Engineer: The target is the growth inhibitor PemK from Halobacteria, with this sequence: MTYQHGHVVSIPDPHGRRSSRPAVIISDRDCPDHGSLYTVAAVTGSKRYGQTRYAVEIAKDEPETGELLKRSYVEPWATEQIAHDDVRDGHARLGQATMKRLAKSFAEMILR

The starting minibinder is: MIKVEMTKKSKRLAKEFKKKDKESYEKIVNELVEKPTKRKKLLKPSLSEKQKLKQLSVEFNIAFDWLATEWLAKN

Co-folded model of the target and the binder:
């Protein structure tokens, strides 16, 4: 199975071996090595981060397929590369409208 | 200076953007290239140079595609 652009996934926490955290796939099939490596942006349920300038709010029922456990926020400043074998399905996929909002916030953050 | 790898979509957008206003295109690209250089310093030290370049390329293409699309819609 290859995760596509906008898939919500679980990834290993960088500080722990067994804990995981939600993330969204921001790379796509046009990226080199897609299917083996992914670029993701971290997702948090913390309202503290929801007041951060570039955070992208996602309602619980906003995904095009599936749903989130709760209202969440994508963190465009918190991106990383992750190998396919370290990714677990989060059972949701964000729609194009949501991914465009993320791309806008990401571009604004980079150009600031 | 980081040499990012553009996707097919980004290359198509770049061609159209440059045709309409090369000066504006170059300004946006220069800003996006400068910012990824700063972001390279912030990437995980454990990433290989190849992995860092791939991550920066993905980030560049996302930002560029949005900016170019919005610019072309206005112009």
């Amino acid at each position: 199975m290859t995760y596509q652009h906008g898939h919500v996934v679980s990834i290993p926490d960088p500080h722990g071996r067994r804990s995981s955290r939600p993330a969204v796939i921001i790379s796509d099939r046009d990226c080199p090595d897609h299917g083996s490596l992914y670029t993701v942006a971290a997702v948090t349920g913390s309202k503290r981060y929801g007041q951060t300038r570039y955070a992208v709010e996602i309602a619980k029922d906003e995904p095009e397929t599936g749903e989130l456990l709760k209202r969440s926020y994508v963190e465009p400043w918190a991106t990383e590369q992750i190998a396919h074998d370290d990714v677990r399905d989060g059972h949701a996929r964000l729609g194009q409208a949501t991914m465009k909002r993320l791309a806008k916030s990401f571009a604004e953050m980079i150009l600031r | 200076m980081i040499k990012v790898e553009m996707t097919k979509k980004s290359k198509r957008l770049a061609k159209e953007f440059k045709k309409k206003d090369k000066e504006s295109y170059e300004k946006i690209v220069n800003e996006l290239v400068e910012k990824p250089t700063k972001r390279k310093k912030l990437l995980k030290p454990s990433l290989s140079e190849k992995q860092k370049l791939k991550q920066l390329s993905v980030e560049f293409n996302i930002a560029f595609d949005w900016l170019a699309t919005e610019w072309l819609a206005k112009n």

Analyst: All structures and binding effects here are predictions drawn from modelled interfaces, not measurements.

Engineer: The binder's W66, in helix 3, rests against the target's A103 and K104. Is binding preserved in the W66->Y mutant?

Analyst: It is predicted to be preserved and improved. Tyrosine keeps both contacts and adds the target's K100. The binder's E70 also forms a salt bridge with K100, and its K35 hydrogen-bonds to the backbone of target L111. A smaller side chain with a polar tip may sit better between the two target lysines. This mutant becomes the parent sequence, the design that further mutations are made on and compared with.

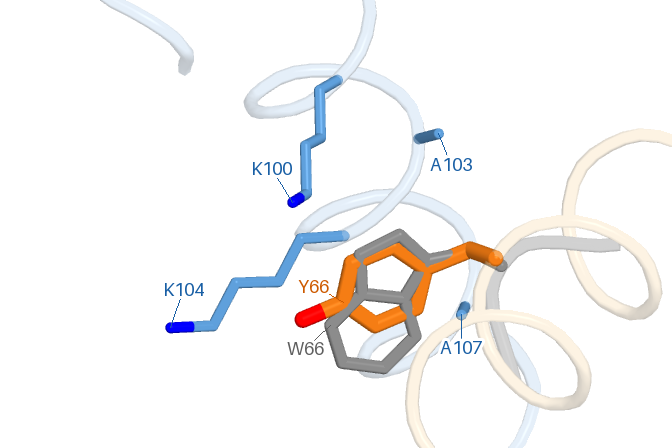
W66->Y beside target K100, A103, K104 and A107, with the old side chain gray, the new one orange and target residues blue. The close-ups each come from a single predicted structure, whose polar contacts are dashed; the text counts only contacts that most of the models share.

Engineer: Next door, the binder's L67 touches target A107 and L111. In deciding what to keep, should we expect L67->A to bind worse than the parent sequence?

Analyst: Yes, it is predicted to bind far worse. Alanine loses A107 and only grazes L111, although the binder's Y66 now reaches A107. A lone methyl group is probably too short to cover this hydrophobic patch, so leucine stays.

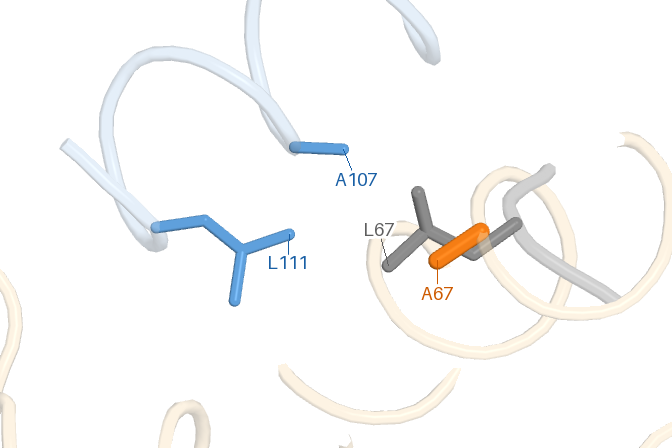
L67->A with target A107 and L111.

Engineer: The binder's I62, also in helix 3, sits against target I26, A103 and F106. Does I62->F reduce affinity?

Analyst: No, predicted affinity rises sharply. Phenylalanine retains those partners and extends to the target's H5, M99 and L102. The ring seems to fill a largely hydrophobic pocket that isoleucine only partly occupies. Binder T7 also gains target C31, and binder A63 gains target F106. F62 joins the parent sequence.

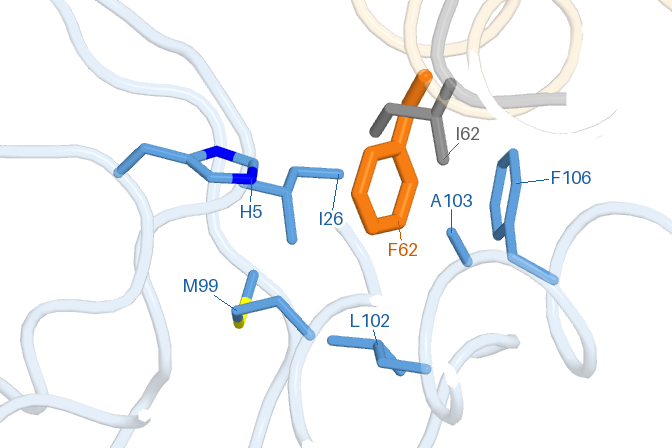
I62->F among target H5, I26, M99, L102, A103 and F106.

Engineer: One turn earlier, the binder's E59 hydrogen-bonds to target T79 and leans on F106. Is E59->W worse at binding than the parent sequence?

Analyst: Yes, it is predicted to be worse. Tryptophan keeps both interactions, but binder T7 and V58 lose target C31, and binder Q55 loses target E80. The binder's P36 now meets target I110, while its R39 comes close to the similarly charged target R112. The bulky ring may be shifting the surrounding interface. E59 stays.

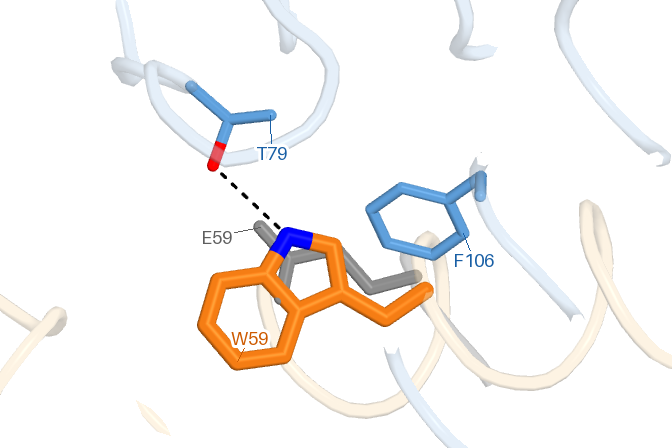
E59->W with target T79 and F106.

Engineer: The binder's F62 occupies the pocket lined by target H5, I26, M99, L102, A103 and F106. For F62->L, which way does binding move, if at all?

Analyst: Downward: predicted binding deteriorates. Leucine reaches only I26, A103 and F106, just as isoleucine does. This suggests that hydrophobicity alone is not enough and that the pocket rewards the ring's reach. The parent sequence keeps F62.

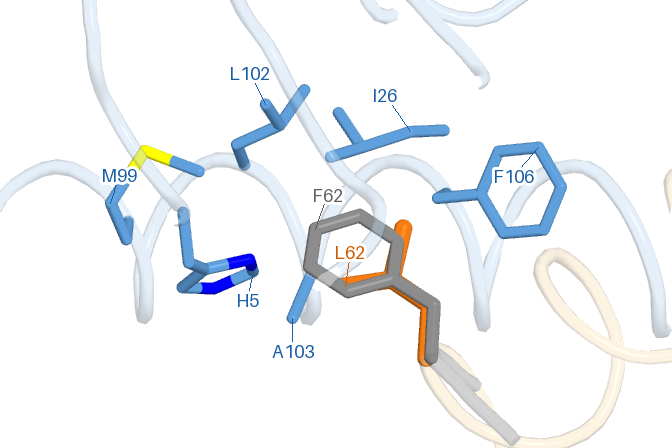
F62->L among target H5, I26, M99, L102, A103 and F106.

Engineer: Consider L53->A, at a position in binder helix 3 with no lasting target contact. Does it raise, lower or preserve binding?

Analyst: It preserves predicted binding. Alanine does not engage the target either, so trimming this side chain probably takes nothing from the interface. The mutation is not carried forward.

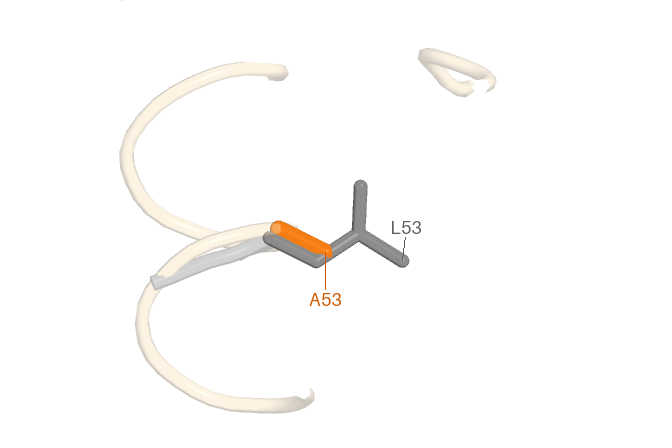
L53->A, with no target residue near enough to show.

Engineer: The binder's A63 lies against target F106 and A107. Is binding preserved with A63->M?

Analyst: No, it is predicted to be reduced. Methionine keeps both partners and adds target I110, but the binder's L67 loses target L111. The longer side chain may crowd a spot where the helices approach closely, gaining a contact at the expense of a more useful one. A63 stays.

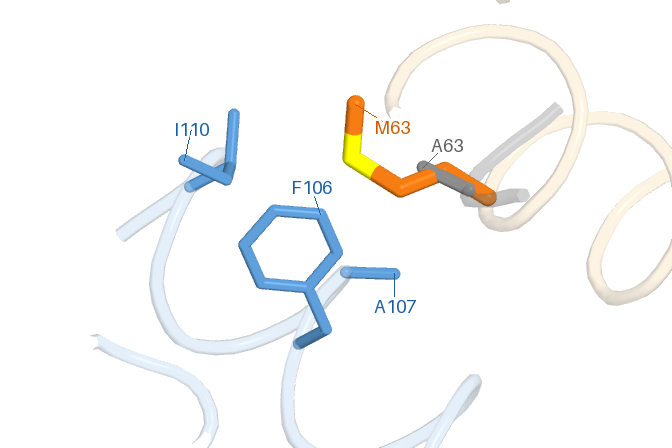
A63->M with target F106, A107 and I110.

Engineer: In the current parent sequence, R39 of binder helix 2 only brushes target I110. Should the R39->I mutant bind worse?

Analyst: No, it is expected to bind about the same. Isoleucine makes no consistent target contact, and such a faint touch apparently costs little to lose. The parent sequence is unchanged.

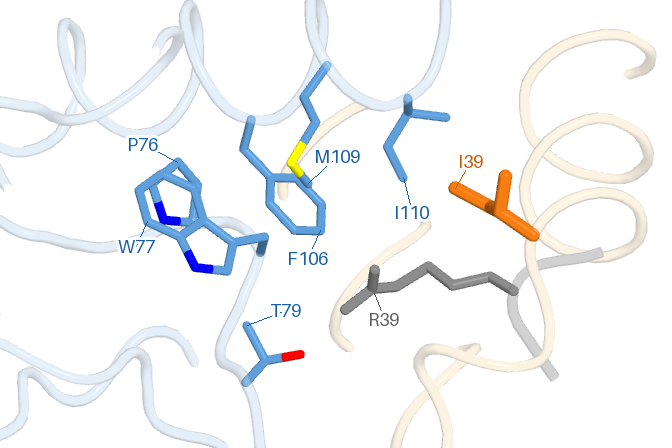
R39->I near target P76, W77, T79, F106, M109 and I110.

Engineer: The binder's E5, in a loop, makes glancing contact with target P32. Does E5->D reduce affinity?

Analyst: No, predicted affinity seems steady. Aspartate touches P32 just as lightly and keeps the negative charge, so the target probably sees little difference. E5 is retained.

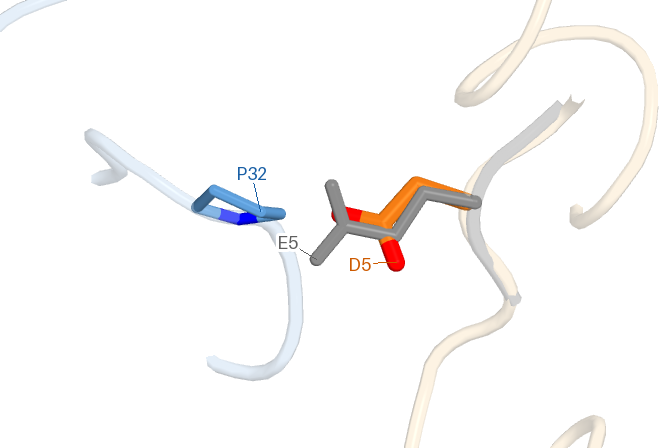
E5->D beside target P32.

Engineer: K22, in binder helix 2, has no stable contact with the target. Is K22->P worse at binding than the parent sequence?

Analyst: No, the two are predicted to be equivalent. Proline also stays off the interface, which may explain the result. It often disrupts helices, though, so this is no assurance that folding is unharmed. K22 stays.

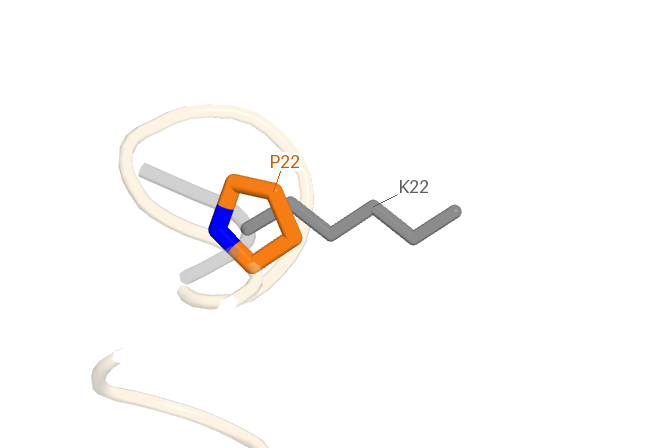
K22->P, with no target residue close enough to draw.

Engineer: Further along that helix, the binder's P36 also lacks a steady target contact. For P36->L, what is the direction of any change in binding?

Analyst: Upward: predicted binding improves greatly. Leucine settles against target I110, and the binder's E31 gains contact with target L111. The likely benefit is fuller cover of the hydrophobic end of that target helix. Replacing proline may also let the binder's helix sit better, and this mutant cannot separate the two effects. L36 enters the parent sequence.

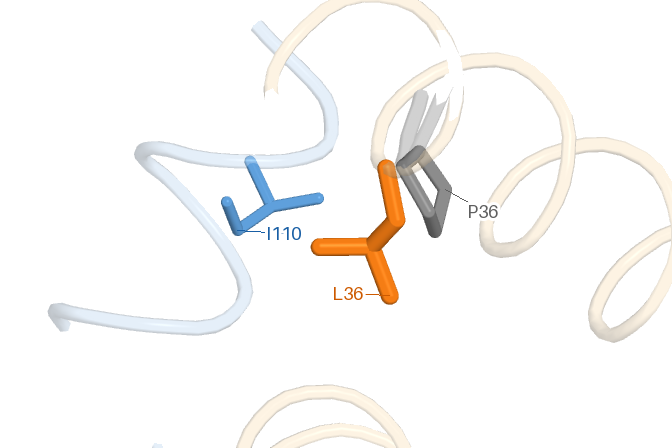
P36->L beside target I110.

Engineer: The binder's E70, in helix 3, forms a salt bridge with target K100. Does E70->F raise, lower or preserve binding?

Analyst: The prediction is that it preserves it. The bridge disappears, and phenylalanine finds no regular partner. Ion pairs at the rim of an interface often add little because water competes for both charges, which may apply here. E70 remains.

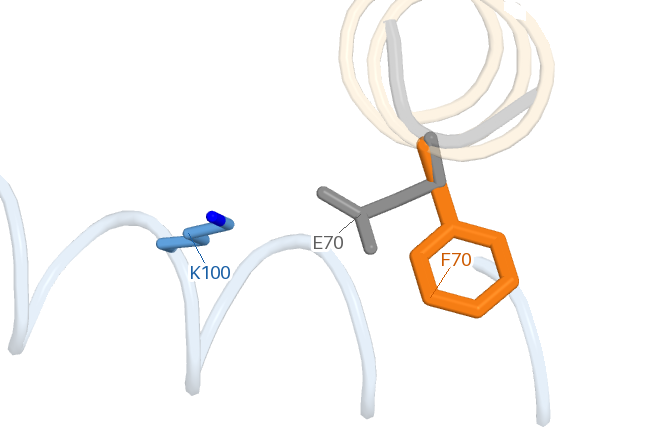
E70->F beside target K100.

Engineer: Another salt bridge links K44, in a binder loop, to target E80. Is binding preserved in the K44->H mutant?

Analyst: Yes, predicted binding is essentially preserved. Histidine, shorter and mostly uncharged, holds no contact with the target, so this bridge also appears dispensable. The parent sequence keeps K44.

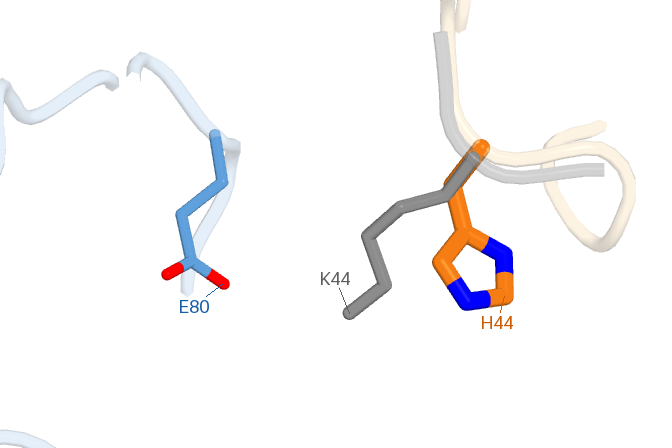
K44->H beside target E80.

Engineer: Back to the binder's L67, which rests on target A107 and L111. Should we expect L67->F to bind worse than the parent sequence?

Analyst: No, modelled binding is about the same. Phenylalanine gives up A107 but holds L111, which the binder's I28 now touches too. Unlike alanine, it seems large enough to keep L111 covered. With no clear gain, L67 stays.

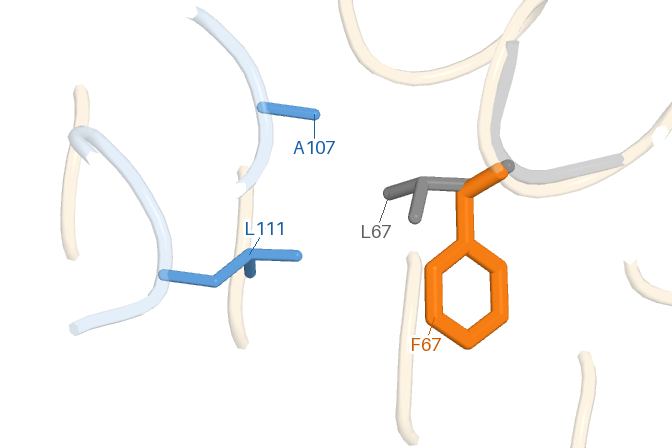
L67->F with target A107 and L111.

Engineer: The binder's Y66 lies along target K100, A103 and K104. Does Y66->Q reduce affinity?

Analyst: No, computed affinity holds steady. Glutamine touches the same residues, while the binder's E70 switches its salt bridge from target K100 to K104. An aromatic ring thus seems unnecessary, and a polar-tipped side chain smaller than tryptophan may be enough. Y66 is kept.

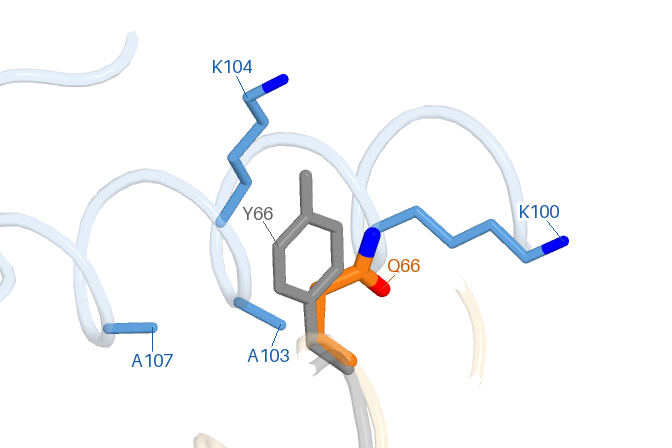
Y66->Q with target K100, A103, K104 and A107.

Engineer: The binder's E59 has its hydrogen bond to target T79 and its contact with F106. Is E59->I worse at binding than the parent sequence?

Analyst: No, it is equivalent in the predictions. Isoleucine cannot make that hydrogen bond, but it nestles against target T79, F106 and I110. Binder R39 loses its hold on T79 and I110, and binder Q55 loses target E80. New hydrophobic contact may offset these losses without the bulk of tryptophan. E59 stays.

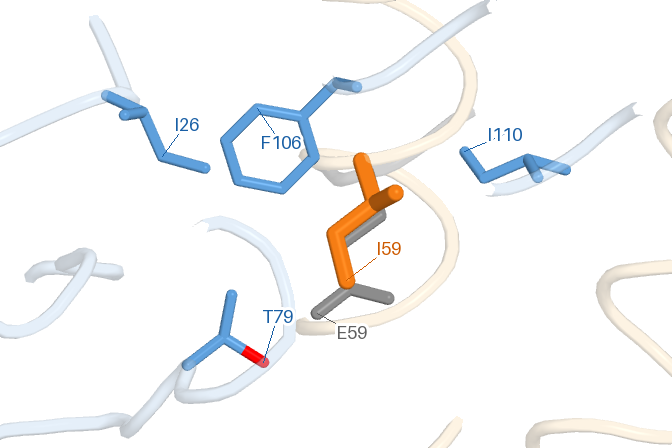
E59->I with target I26, T79, F106 and I110.

Engineer: In the present parent sequence, the binder's R39 hydrogen-bonds to target T79 and the backbone of W77, and lies against I110. Which way, if any, does R39->N move binding?

Analyst: Neither way, by prediction. The shorter asparagine loses both hydrogen bonds and only skims I110. Arginine's bonds may barely repay the cost of immobilizing a long, flexible side chain. The mutation is not adopted.

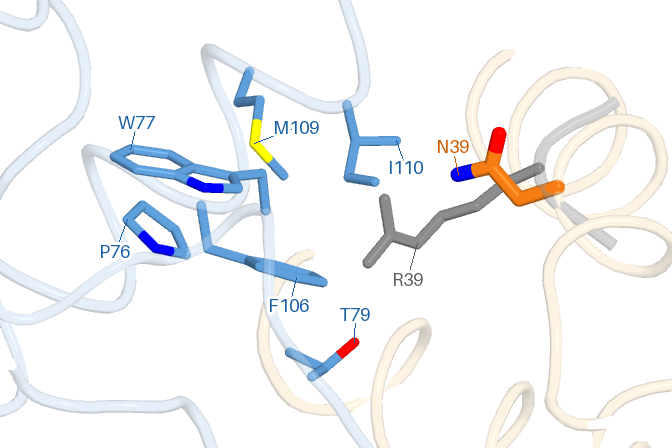
R39->N near target P76, W77, T79, F106, M109 and I110.

Engineer: Consider R39->Y, replacing the same binder arginine that contacts target W77, T79 and I110. Does it raise, lower or preserve binding?

Analyst: It preserves modelled binding. Tyrosine keeps only a hydrogen bond to T79. Since isoleucine, asparagine and tyrosine each match their parent sequence, this position appears tolerant. R39 remains.

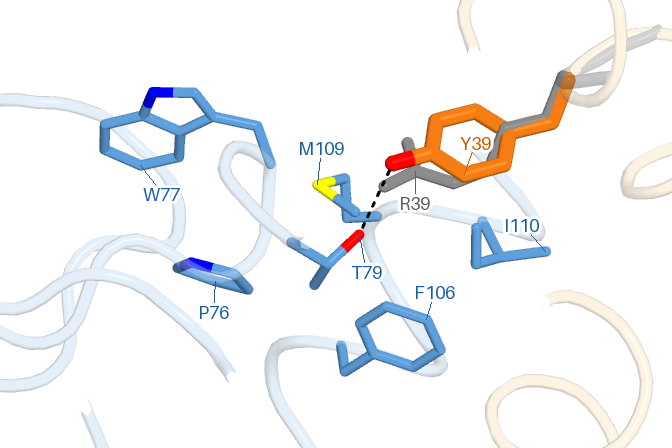
R39->Y near target P76, W77, T79, F106, M109 and I110.

Engineer: L67->W puts a much larger side chain where the binder's leucine meets target A107 and L111. Is binding preserved?

Analyst: Yes, it is predicted to be essentially preserved. Like phenylalanine, tryptophan keeps L111 and loses A107, while the binder's I28 also reaches L111. Covering that target residue seems to matter more than the exact shape of the side chain. L67 stays.

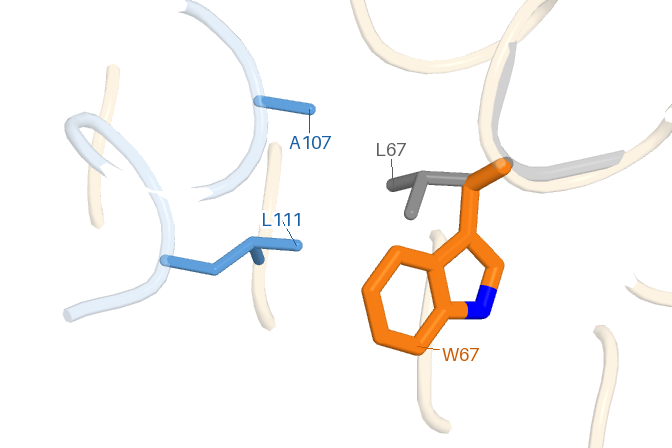
L67->W with target A107 and L111.

Engineer: Which design is best overall?

Analyst: The one combining W66->Y, I62->F and P36->L. It is predicted to bind far better than the starting design, and its interface is modelled with confidence. Its sequence is: MIKVEMTKKSKRLAKEFKKKDKESYEKIVNELVEKLTKRKKLLKPSLSEKQKLKQLSVEFNFAFDYLATEWLAKN

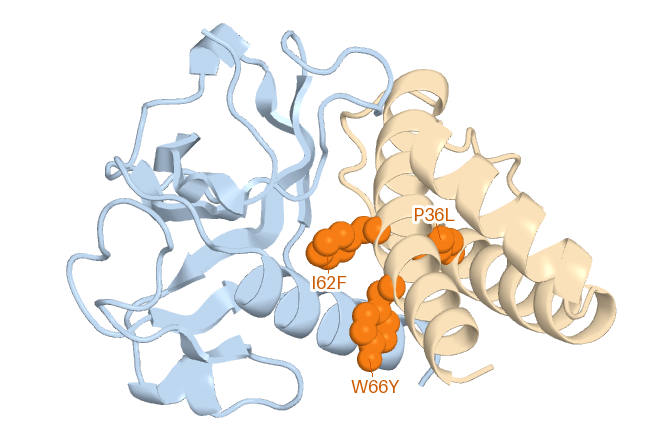
The whole final complex, with the target pale blue, the binder pale orange and the side chains that differ from the start as orange spheres.

Engineer: What does this target want from a binder?

Analyst: The predictions favor hydrophobic cover along the target helix from M99 to L111. On the binder, that means phenylalanine at 62 to fill the pocket, leucine at 36 against target I110, and a large hydrophobic residue at 67 over target L111. Position 63 does better with alanine than methionine, and 66 suits tyrosine or glutamine.

The binder's polar contacts at 39, 44 and 70 can each be given up with little predicted effect, and 59 accepts glutamate or isoleucine. Its K54, Q55 and V58 also meet the target, around D33, T79 and I26 respectively, but no mutant tests them directly. The predictions argue against shrinking 67 to alanine, using leucine or isoleucine at 62, leaving proline at 36, or adding bulk with methionine at 63 or tryptophan at 59 or 66.